# Reading a Mixed Surface: Lessons in Binding a Nucleotidyltransferase

How do you hold on to a surface that offers several kinds of chemistry at once? Ours has acidic side chains, exposed aromatic rings, prolines, and loops and strands whose backbone can accept or donate hydrogen bonds. A binder must meet each patch with something suitable, and one helix may have to face several of them.

The target is the probable nicotinate-nucleotide adenylyltransferase from Actinomycetota, an enzyme of NAD synthesis. The binder is a minibinder of three helices and a short C-terminal tail. Every structure and every binding outcome here is a computer estimate, and nothing has been measured.

Target sequence: MGVKNSGSELGGPERGPVSYQSSLGCRNRFGVERVGRDSRGIGRPSRELEKFVLTGPEQGKCPAVDSADVSGRASNPRIGLFGGTFDPPHVGHLVTAVNVRHALGLDRVVLMVANVPWQKEGQRSITPASDRLAMVTAAVRGVPGLEVGTWEIEHGGPSYTADTLAALKVANPDAEFFTIVGDDAAAGLETWERFEDVVNLSRIVVVDRPGAPVELPSGIDWLRVEVPRLEVSSTDLRARFRDGRPLDYLVTDSVLAVIRERGLYASEGVR

Starting binder sequence: SREEARKAFRETAKQMRKLYEKYQAEGSLTDEEEAEFERLEEEYERLGQELSGVSPRNSIDHIQGINDW

Predicted complex (target, then binder):
Amino acid sequence: MGVKNSGSELGGPERGPVSYQSSLGCRNRFGVERVGRDSRGIGRPSRELEKFVLTGPEQGKCPAVDSADVSGRASNPRIGLFGGTFDPPHVGHLVTAVNVRHALGLDRVVLMVANVPWQKEGQRSITPASDRLAMVTAAVRGVPGLEVGTWEIEHGGPSYTADTLAALKVANPDAEFFTIVGDDAAAGLETWERFEDVVNLSRIVVVDRPGAPVELPSGIDWLRVEVPRLEVSSTDLRARFRDGRPLDYLVTDSVLAVIRERGLYASEGVR
Amino acid sequence: SREEARKAFRETAKQMRKLYEKYQAEGSLTDEEEAEFERLEEEYERLGQELSGVSPRNSIDHIQGINDW
Repeated sequence: MGVKNSGSELGGPERGPVSYQSSLGCRNRFGVERVGRDSRGIGRPSRELEKFVLTGPEQGKCPAVDSADVSGRASNPRIGLFGGTFDPPHVGHLVTAVNVRHALGLDRVVLMVANVPWQKEGQRSITPASDRLAMVTAAVRGVPGLEVGTWEIEHGGPSYTADTLAALKVANPDAEFFTIVGDDAAAGLETWERFEDVVNLSRIVVVDRPGAPVELPSGIDWLRVEVPRLEVSSTDLRARFRDGRPLDYLVTDSVLAVIRERGLYASEGVR
Repeated sequence: SREEARKAFRETAKQMRKLYEKYQAEGSLTDEEEAEFERLEEEYERLGQELSGVSPRNSIDHIQGINDW
């Protein structure tokens, strides 16, 4: 059963919280070349944000951080945000999430399932949001520190990371957010909708691999994390489904089970 | 210049976003708007390659800040 209550909202004692102002240098570097910022309404839907915000015991609990493991050193929750379409989710995604969580000492990484309101005509159909959510839910089940996020699907419309971070910060004012992106997406950071808000509301974590760096814009305080770079992509996996090649060990067994139970990708790949 | 390319990169993304949001609000684009969107995507990919050495795989995901792996 998919779990929609695996949100990353955490409330804890405020101890001189790390505010986004601690990234003063990043703000200065961004202020010079802000273009494309359209500051008209954030496009916040009138829908409730409740589905991402945990209610009950998990709210306000950050055991790995707020526990008495380190007497007198309680700290604000540290939450990774890993946005993607996840069609399907695969081991490249999971390896990245696990390794970033470890390298930065994050309490959790939320795999935020993107809403996809527009598909180019003549292009593949995007797997329905409910199916993508089921796959990611299966992918993270039983993996410590990984959770599925539903806010972007429930919000609707474009999945601008600035909107997601704004909503998460309202729901979790004490949390420190870490936006996790691949180096290719990071290279275009200045083209993200309201990218100054993304930098102000989170630390940007770039996932690199040895030997083939992408040139990143200067003026941003990147957190670089090296992870095993697996040559696996959802596009290639969907092609493997269509031509009958195996997916064993490229996606988890639990994701394969969801794919098979729901008949995903198979009707397009019957040849 | 490189700075001119960066300004064009940001402006291209802004124009793509306008069409993307129009589609969301109205449910369709005209044939001319779809052609313009395709032209903008090609320009975005070209500028991305010029500035960073890699073409984006999914320009819509990129201007939203979403991974396209």

Where does the binder begin? Its first helix lies along the target's Glu190, Thr191 and Glu193, and reaches Trp118 and Pro158. Its third helix runs beside Tyr160 and Thr161, and its tail ends with Trp69 among the target's Phe82, His93, Thr96 and Val207.

## E11V

We begin on helix 1 of the binder, where Glu11 has no steady contact with the target. The substitution swaps its acid for a small, greasy side chain. Should E11V be avoided?

Yes, predicted binding drops, and the starting design remains the best design so far. Val11 makes no steady target contact either, so the interface doesn't explain the result. An effect within the binder itself is possible, but nothing here shows one.

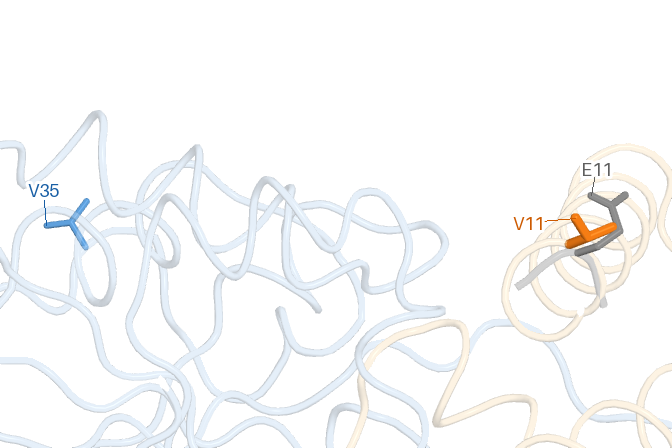
Close-up of E11V near the target's Val35, with the old side chain gray, the new one orange and the target's residues blue. Each close-up shows one of several predicted models, with close polar atoms joined by dashes; the text counts only contacts that most of the models share.

## F9W + S52H

Two substitutions now arrive together. On helix 1, Phe9 packs against the target's Gly188 and Thr191. On helix 2, Ser52 touches Ala187 and shares a backbone-to-backbone hydrogen bond with Glu215. If the binder carried F9W + S52H, would its binding to the target get stronger?

Yes, it is predicted to get stronger, and the pair is carried forward. Trp9 adds Ala187 to its contacts. His52 packs on Ala187 and Pro217, and its side chain hydrogen-bonds to the backbone of Glu215. Larger side chains covering more surface may be the reason, but the round can't divide the credit between them.

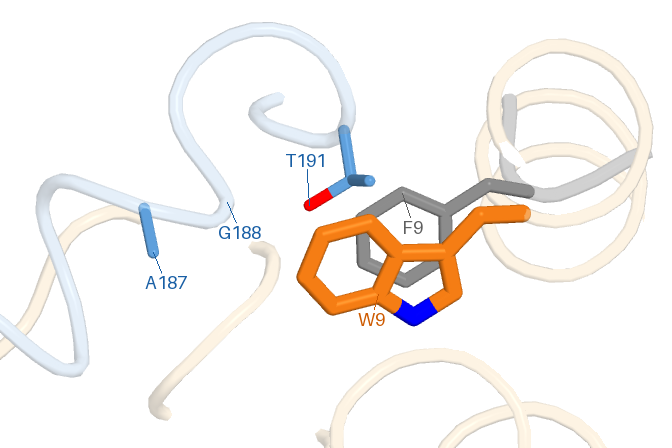
Close-up of F9W beside the target's Ala187, Gly188 and Thr191.

## R17Y

Arg17, in the middle of helix 1, does several jobs. It packs on the target's Tyr160 and Glu193, forms a salt bridge with Glu193, and hydrogen-bonds to the backbone of Thr191. How does the R17Y variant compare with the best design so far in its affinity for the target?

It falls far short, by prediction, and is set aside. Tyr17 still packs on Tyr160 and Glu193, but the salt bridge and the hydrogen bond are gone. The likely reason is that a neutral ring can't replace a positive charge facing an acid.

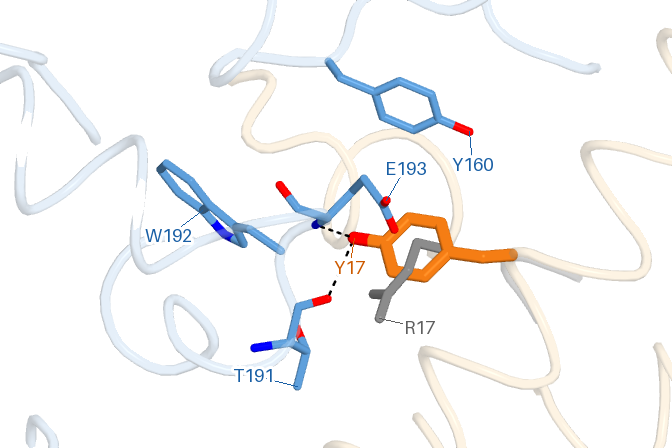
Close-up of R17Y with the target's Tyr160, Thr191, Trp192 and Glu193.

## E21I

One turn further along helix 1, Glu21 hydrogen-bonds to the target's Tyr160 and packs against it. It also sits near Glu193, another negative charge. Tell me, does E21I affect how the binder binds the target?

It seems to: predicted binding weakens greatly, and Glu21 stays. Ile21 escapes the clash of like charges but has only a marginal contact with Tyr160. Losing the polar partner for that tyrosine probably costs more than the relief is worth.

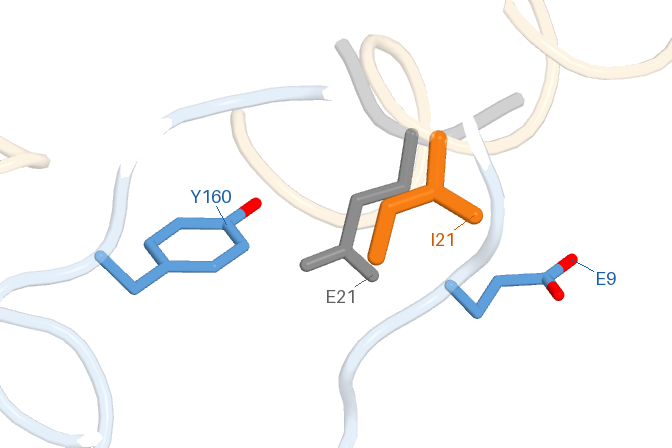
Close-up of E21I with the target's Glu9 and Tyr160.

## W9I

Back to position 9, where Trp9 now packs on the target's Ala187, Gly188 and Thr191. What if the broad aromatic ring becomes a smaller, branched side chain? Is W9I an upgrade over the best design so far for binding?

No, it's a steep downgrade in the predictions, and Trp9 is kept. Ile9 holds on to Thr191 alone. Both side chains are greasy, so the loss of size and flat aromatic surface is the likelier explanation.

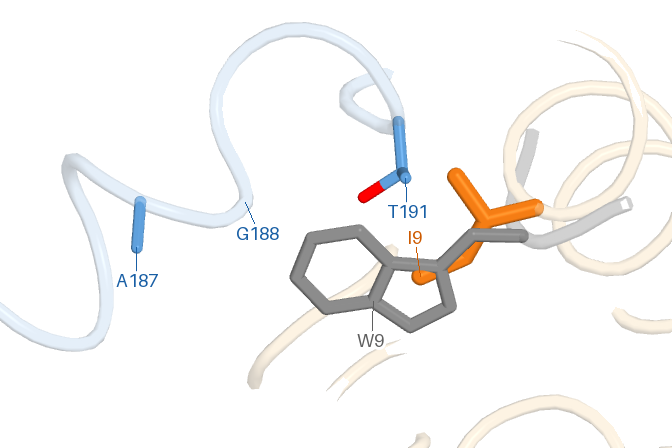
Close-up of W9I beside the target's Ala187, Gly188 and Thr191.

## W69Y

At the very end of the tail, Trp69 packs among the target's Phe82, His93, Thr96, Gly182, Val207 and Arg209. Its backbone also hydrogen-bonds with His90, His93 and Ser234. Tyrosine is aromatic too, only smaller. Should W69Y be avoided?

Yes, predicted binding drops, and Trp69 remains. The pose shifts, and Tyr69 is left packing on His93 alone. A smaller ring probably fills this site less well, though the shift makes it hard to separate cause from consequence.

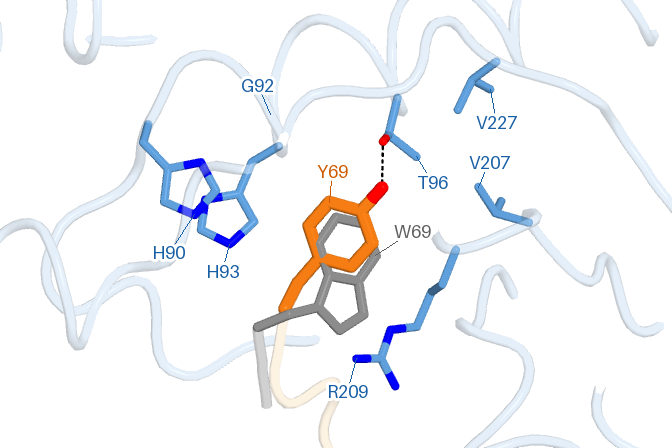
Close-up of W69Y with the target's His90, Gly92, His93, Thr96, Val207, Arg209 and Val227.

## Q24R

Near the end of helix 1, Gln24 lies against the target's Pro117, Gly157 and Pro158. This substitution puts a long, positively charged side chain there. If the binder carried Q24R, would its binding to the target get stronger?

No, it is expected to weaken instead, so Gln24 stays. Arg24 keeps Gly157 and Pro158, loses Pro117, and comes up against the target's Lys4. Two positive charges side by side, with no acid recorded as a partner, offer a plausible reason.

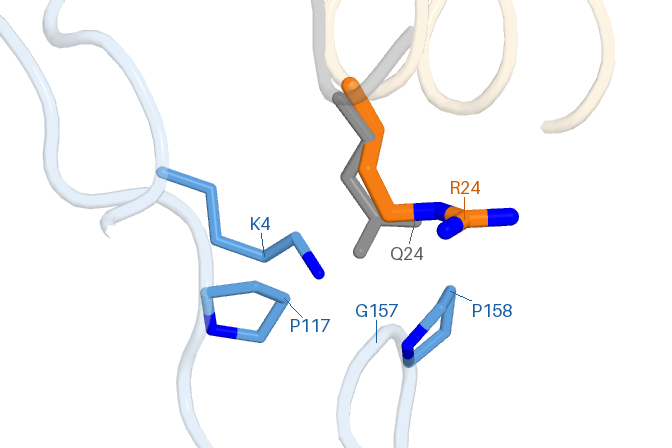
Close-up of Q24R with the target's Lys4, Pro117, Gly157 and Pro158.

## H62E

On helix 3, the side chain of His62 hydrogen-bonds to the backbone of the target's Asp184 and packs on Ala185, while its own backbone hydrogen-bonds to Trp192. How does the H62E variant compare with the best design so far in its affinity for the target?

It falls short in the predictions, and His62 is retained. Glu62 keeps little more than a glancing touch on Trp192. An acid is a poor match for a spot beside Asp184, which probably contributes.

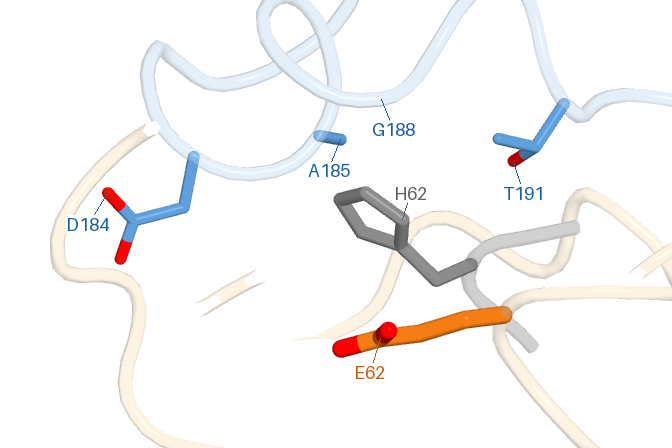
Close-up of H62E with the target's Asp184, Ala185, Gly188 and Thr191.

## E21D

We return to position 21, where Glu21 hydrogen-bonds to and packs on the target's Tyr160, with Glu193 uncomfortably near. Aspartate carries the same charge on a shorter side chain. Tell me, does E21D affect how the binder binds the target?

It seems to: predicted binding improves, and Asp21 joins the best design so far. It keeps both contacts with Tyr160, while the close approach to Glu193 disappears. Easing that repulsion without giving up the hydrogen bond is a reasonable explanation.

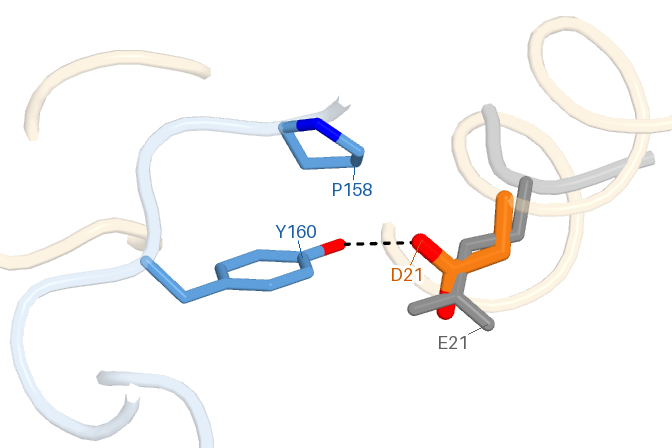
Close-up of E21D with the target's Pro158 and Tyr160.

## R17M

Arg17 comes up again, still packed on the target's Tyr160 and Glu193, still in its salt bridge with Glu193, and still bonded to the backbone of Thr191. Methionine is long and flexible but uncharged. Is R17M an upgrade over the best design so far for binding?

No, it's a large downgrade by prediction, and Arg17 stays. Met17 packs only on Tyr160, and the pose shifts. As with tyrosine here, the missing charge and hydrogen bond are the likely cost.

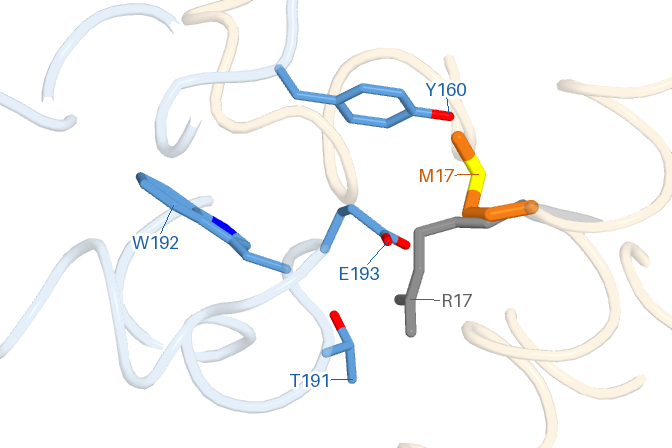
Close-up of R17M with the target's Tyr160, Thr191, Trp192 and Glu193.

## Q64I

Gln64 closes helix 3. Its side chain hydrogen-bonds to the backbone of the target's Ser159 and packs on Ser159 and Tyr160, while its backbone hydrogen-bonds with Thr161. Should Q64I be avoided?

Yes, predicted binding drops sharply, and Gln64 remains. Ile64 still packs on Ser159 and Tyr160, yet every one of those hydrogen bonds is lost. A greasy side chain has no means of satisfying the polar backbone at Ser159, which probably accounts for part of the fall.

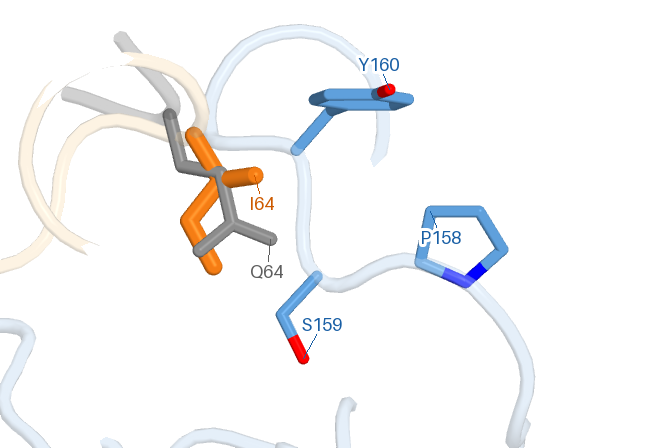
Close-up of Q64I with the target's Pro158, Ser159 and Tyr160.

## N58F

Asn58 sits in the loop before helix 3 and has no steady contact with the target. Here is a chance to add one, with a large aromatic ring. If the binder carried N58F, would its binding to the target get stronger?

No, it is predicted to weaken considerably, and Asn58 is kept. Phe58 does pack on the target's Ala187, but elsewhere Asp21 stops packing on Tyr160 and Val54 loses Asp184. Perhaps the bulky ring disturbs its surroundings; the contacts alone don't settle it.

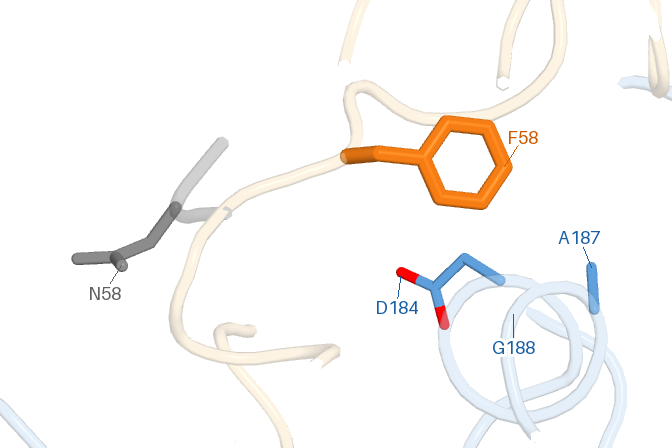
Close-up of N58F near the target's Asp184, Ala187 and Gly188, with the old binder laid onto the new pose.

## Q24F

At position 24, Gln24 now packs only on the target's Pro158. A flat, greasy ring is the next candidate. How does the Q24F variant compare with the best design so far in its affinity for the target?

It outperforms it, by prediction, and Phe24 is carried forward. The ring packs on Pro117, Gly157 and Pro158. Aromatic rings and prolines generally go well together, so this patch probably favors Phe24 over a polar side chain.

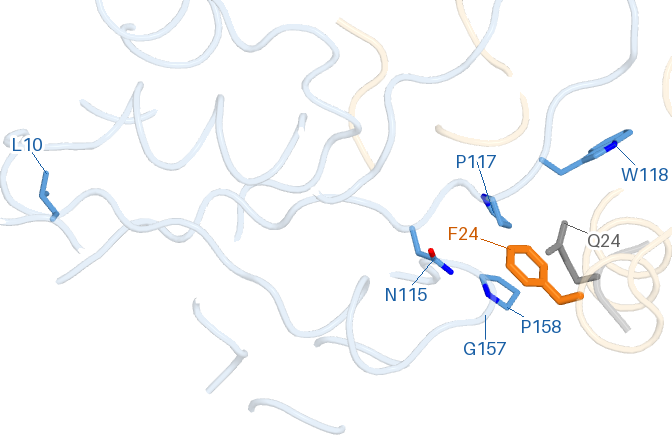
Close-up of Q24F with the target's Leu10, Asn115, Pro117, Trp118, Gly157 and Pro158.

## E38D + V54P

Another pair. Glu38, on helix 2, packs on the target's Lys120 and forms a salt bridge with it. Val54, in the loop after that helix, packs on Asp184 and Val214. Tell me, does E38D + V54P affect how the binder binds the target?

It seems to: predicted binding weakens, and neither substitution is kept. Asp38 preserves the salt bridge but not the packing, and Pro54 has no steady target contact. Lost packing at both positions may matter, but the round can't say which substitution does the harm.

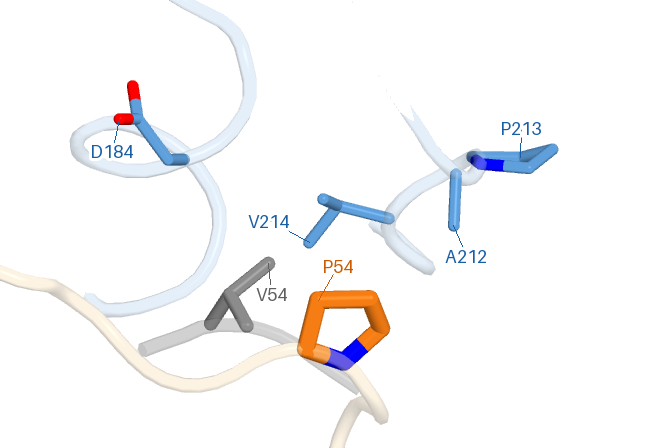
Close-up of V54P with the target's Asp184, Ala212, Pro213 and Val214.

## F24W

Phe24 packs on the target's Pro117, Gly157 and Pro158. Would a still larger aromatic ring do more? Is F24W an upgrade over the best design so far for binding?

No, it's a sideways move in the predictions, and Phe24 stays. Trp24 keeps Gly157 and Pro158 but trades Pro117 for Asn115, and the pose shifts. One contact gained for one lost fits a result that hardly moves.

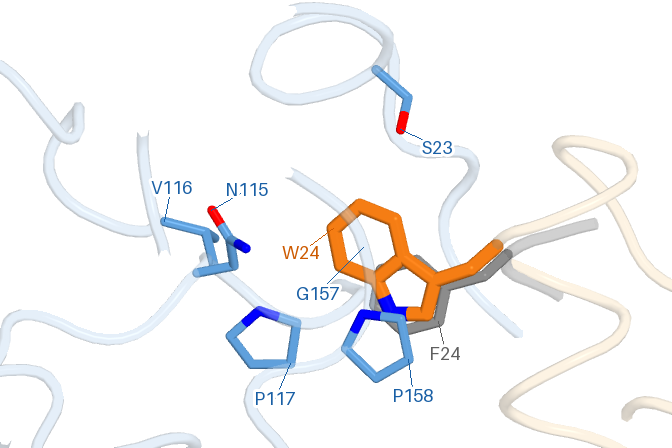
Close-up of F24W with the target's Ser23, Asn115, Val116, Pro117, Gly157 and Pro158.

## W69K

Last, the tail once more. Trp69 packs on the target's Phe82, His93, Thr96 and Arg209, and its backbone hydrogen-bonds to His90 and His93. Should W69K be avoided?

Yes, predicted binding drops heavily, and Trp69 stays. Lys69 keeps those backbone hydrogen bonds and gains one with Ser234, but the packing is gone and its positive charge lies close to Arg209. Backbone bonds alone apparently don't make up for the missing ring.

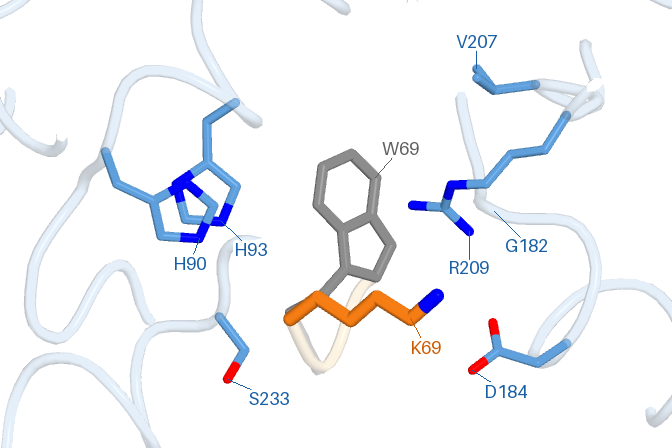
Close-up of W69K with the target's His90, His93, Gly182, Asp184, Val207, Arg209 and Ser233.

## The design that remains

Which design is the overall best? It is the one carrying F9W + S52H + E21D + Q24F, and its predicted binding is far better than that of the starting design.

Final binder sequence: SREEARKAWRETAKQMRKLYDKYFAEGSLTDEEEAEFERLEEEYERLGQELHGVSPRNSIDHIQGINDW

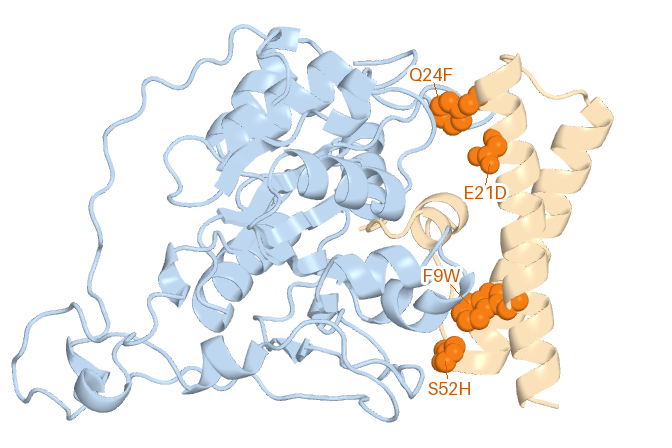
The whole final complex, with the target pale blue, the binder pale orange, and the side chains that differ from the start shown as orange spheres.

## What this target wants from a binder

What do the predictions favor? At the tail, they favor a large aromatic side chain: Trp69 does better than tyrosine and far better than lysine. At position 9, tryptophan is strongly preferred to isoleucine beside Ala187, Gly188 and Thr191. Its advantage over phenylalanine is less certain, because that change came together with S52H.

Where is charge needed? Position 17 calls for arginine facing Glu193, since neither tyrosine nor methionine can stand in for it. Position 21 favors a short acid that reaches Tyr160 without crowding Glu193. Position 62 suits histidine better than glutamate near Asp184.

And where does polarity or grease matter? Position 64 favors glutamine, which can hydrogen-bond to the backbone at Ser159. Position 24 favors an aromatic ring against Pro117, Gly157 and Pro158; phenylalanine and tryptophan look about equal, glutamine is weaker, and arginine is weaker than glutamine.

What is best avoided? The predictions warn against greasy replacements where a polar contact is doing the work, like charges placed together, and a bulky ring at position 58. They also caution against E11V, for reasons the contacts don't reveal, and against the pair E38D + V54P, whose separate effects remain unknown.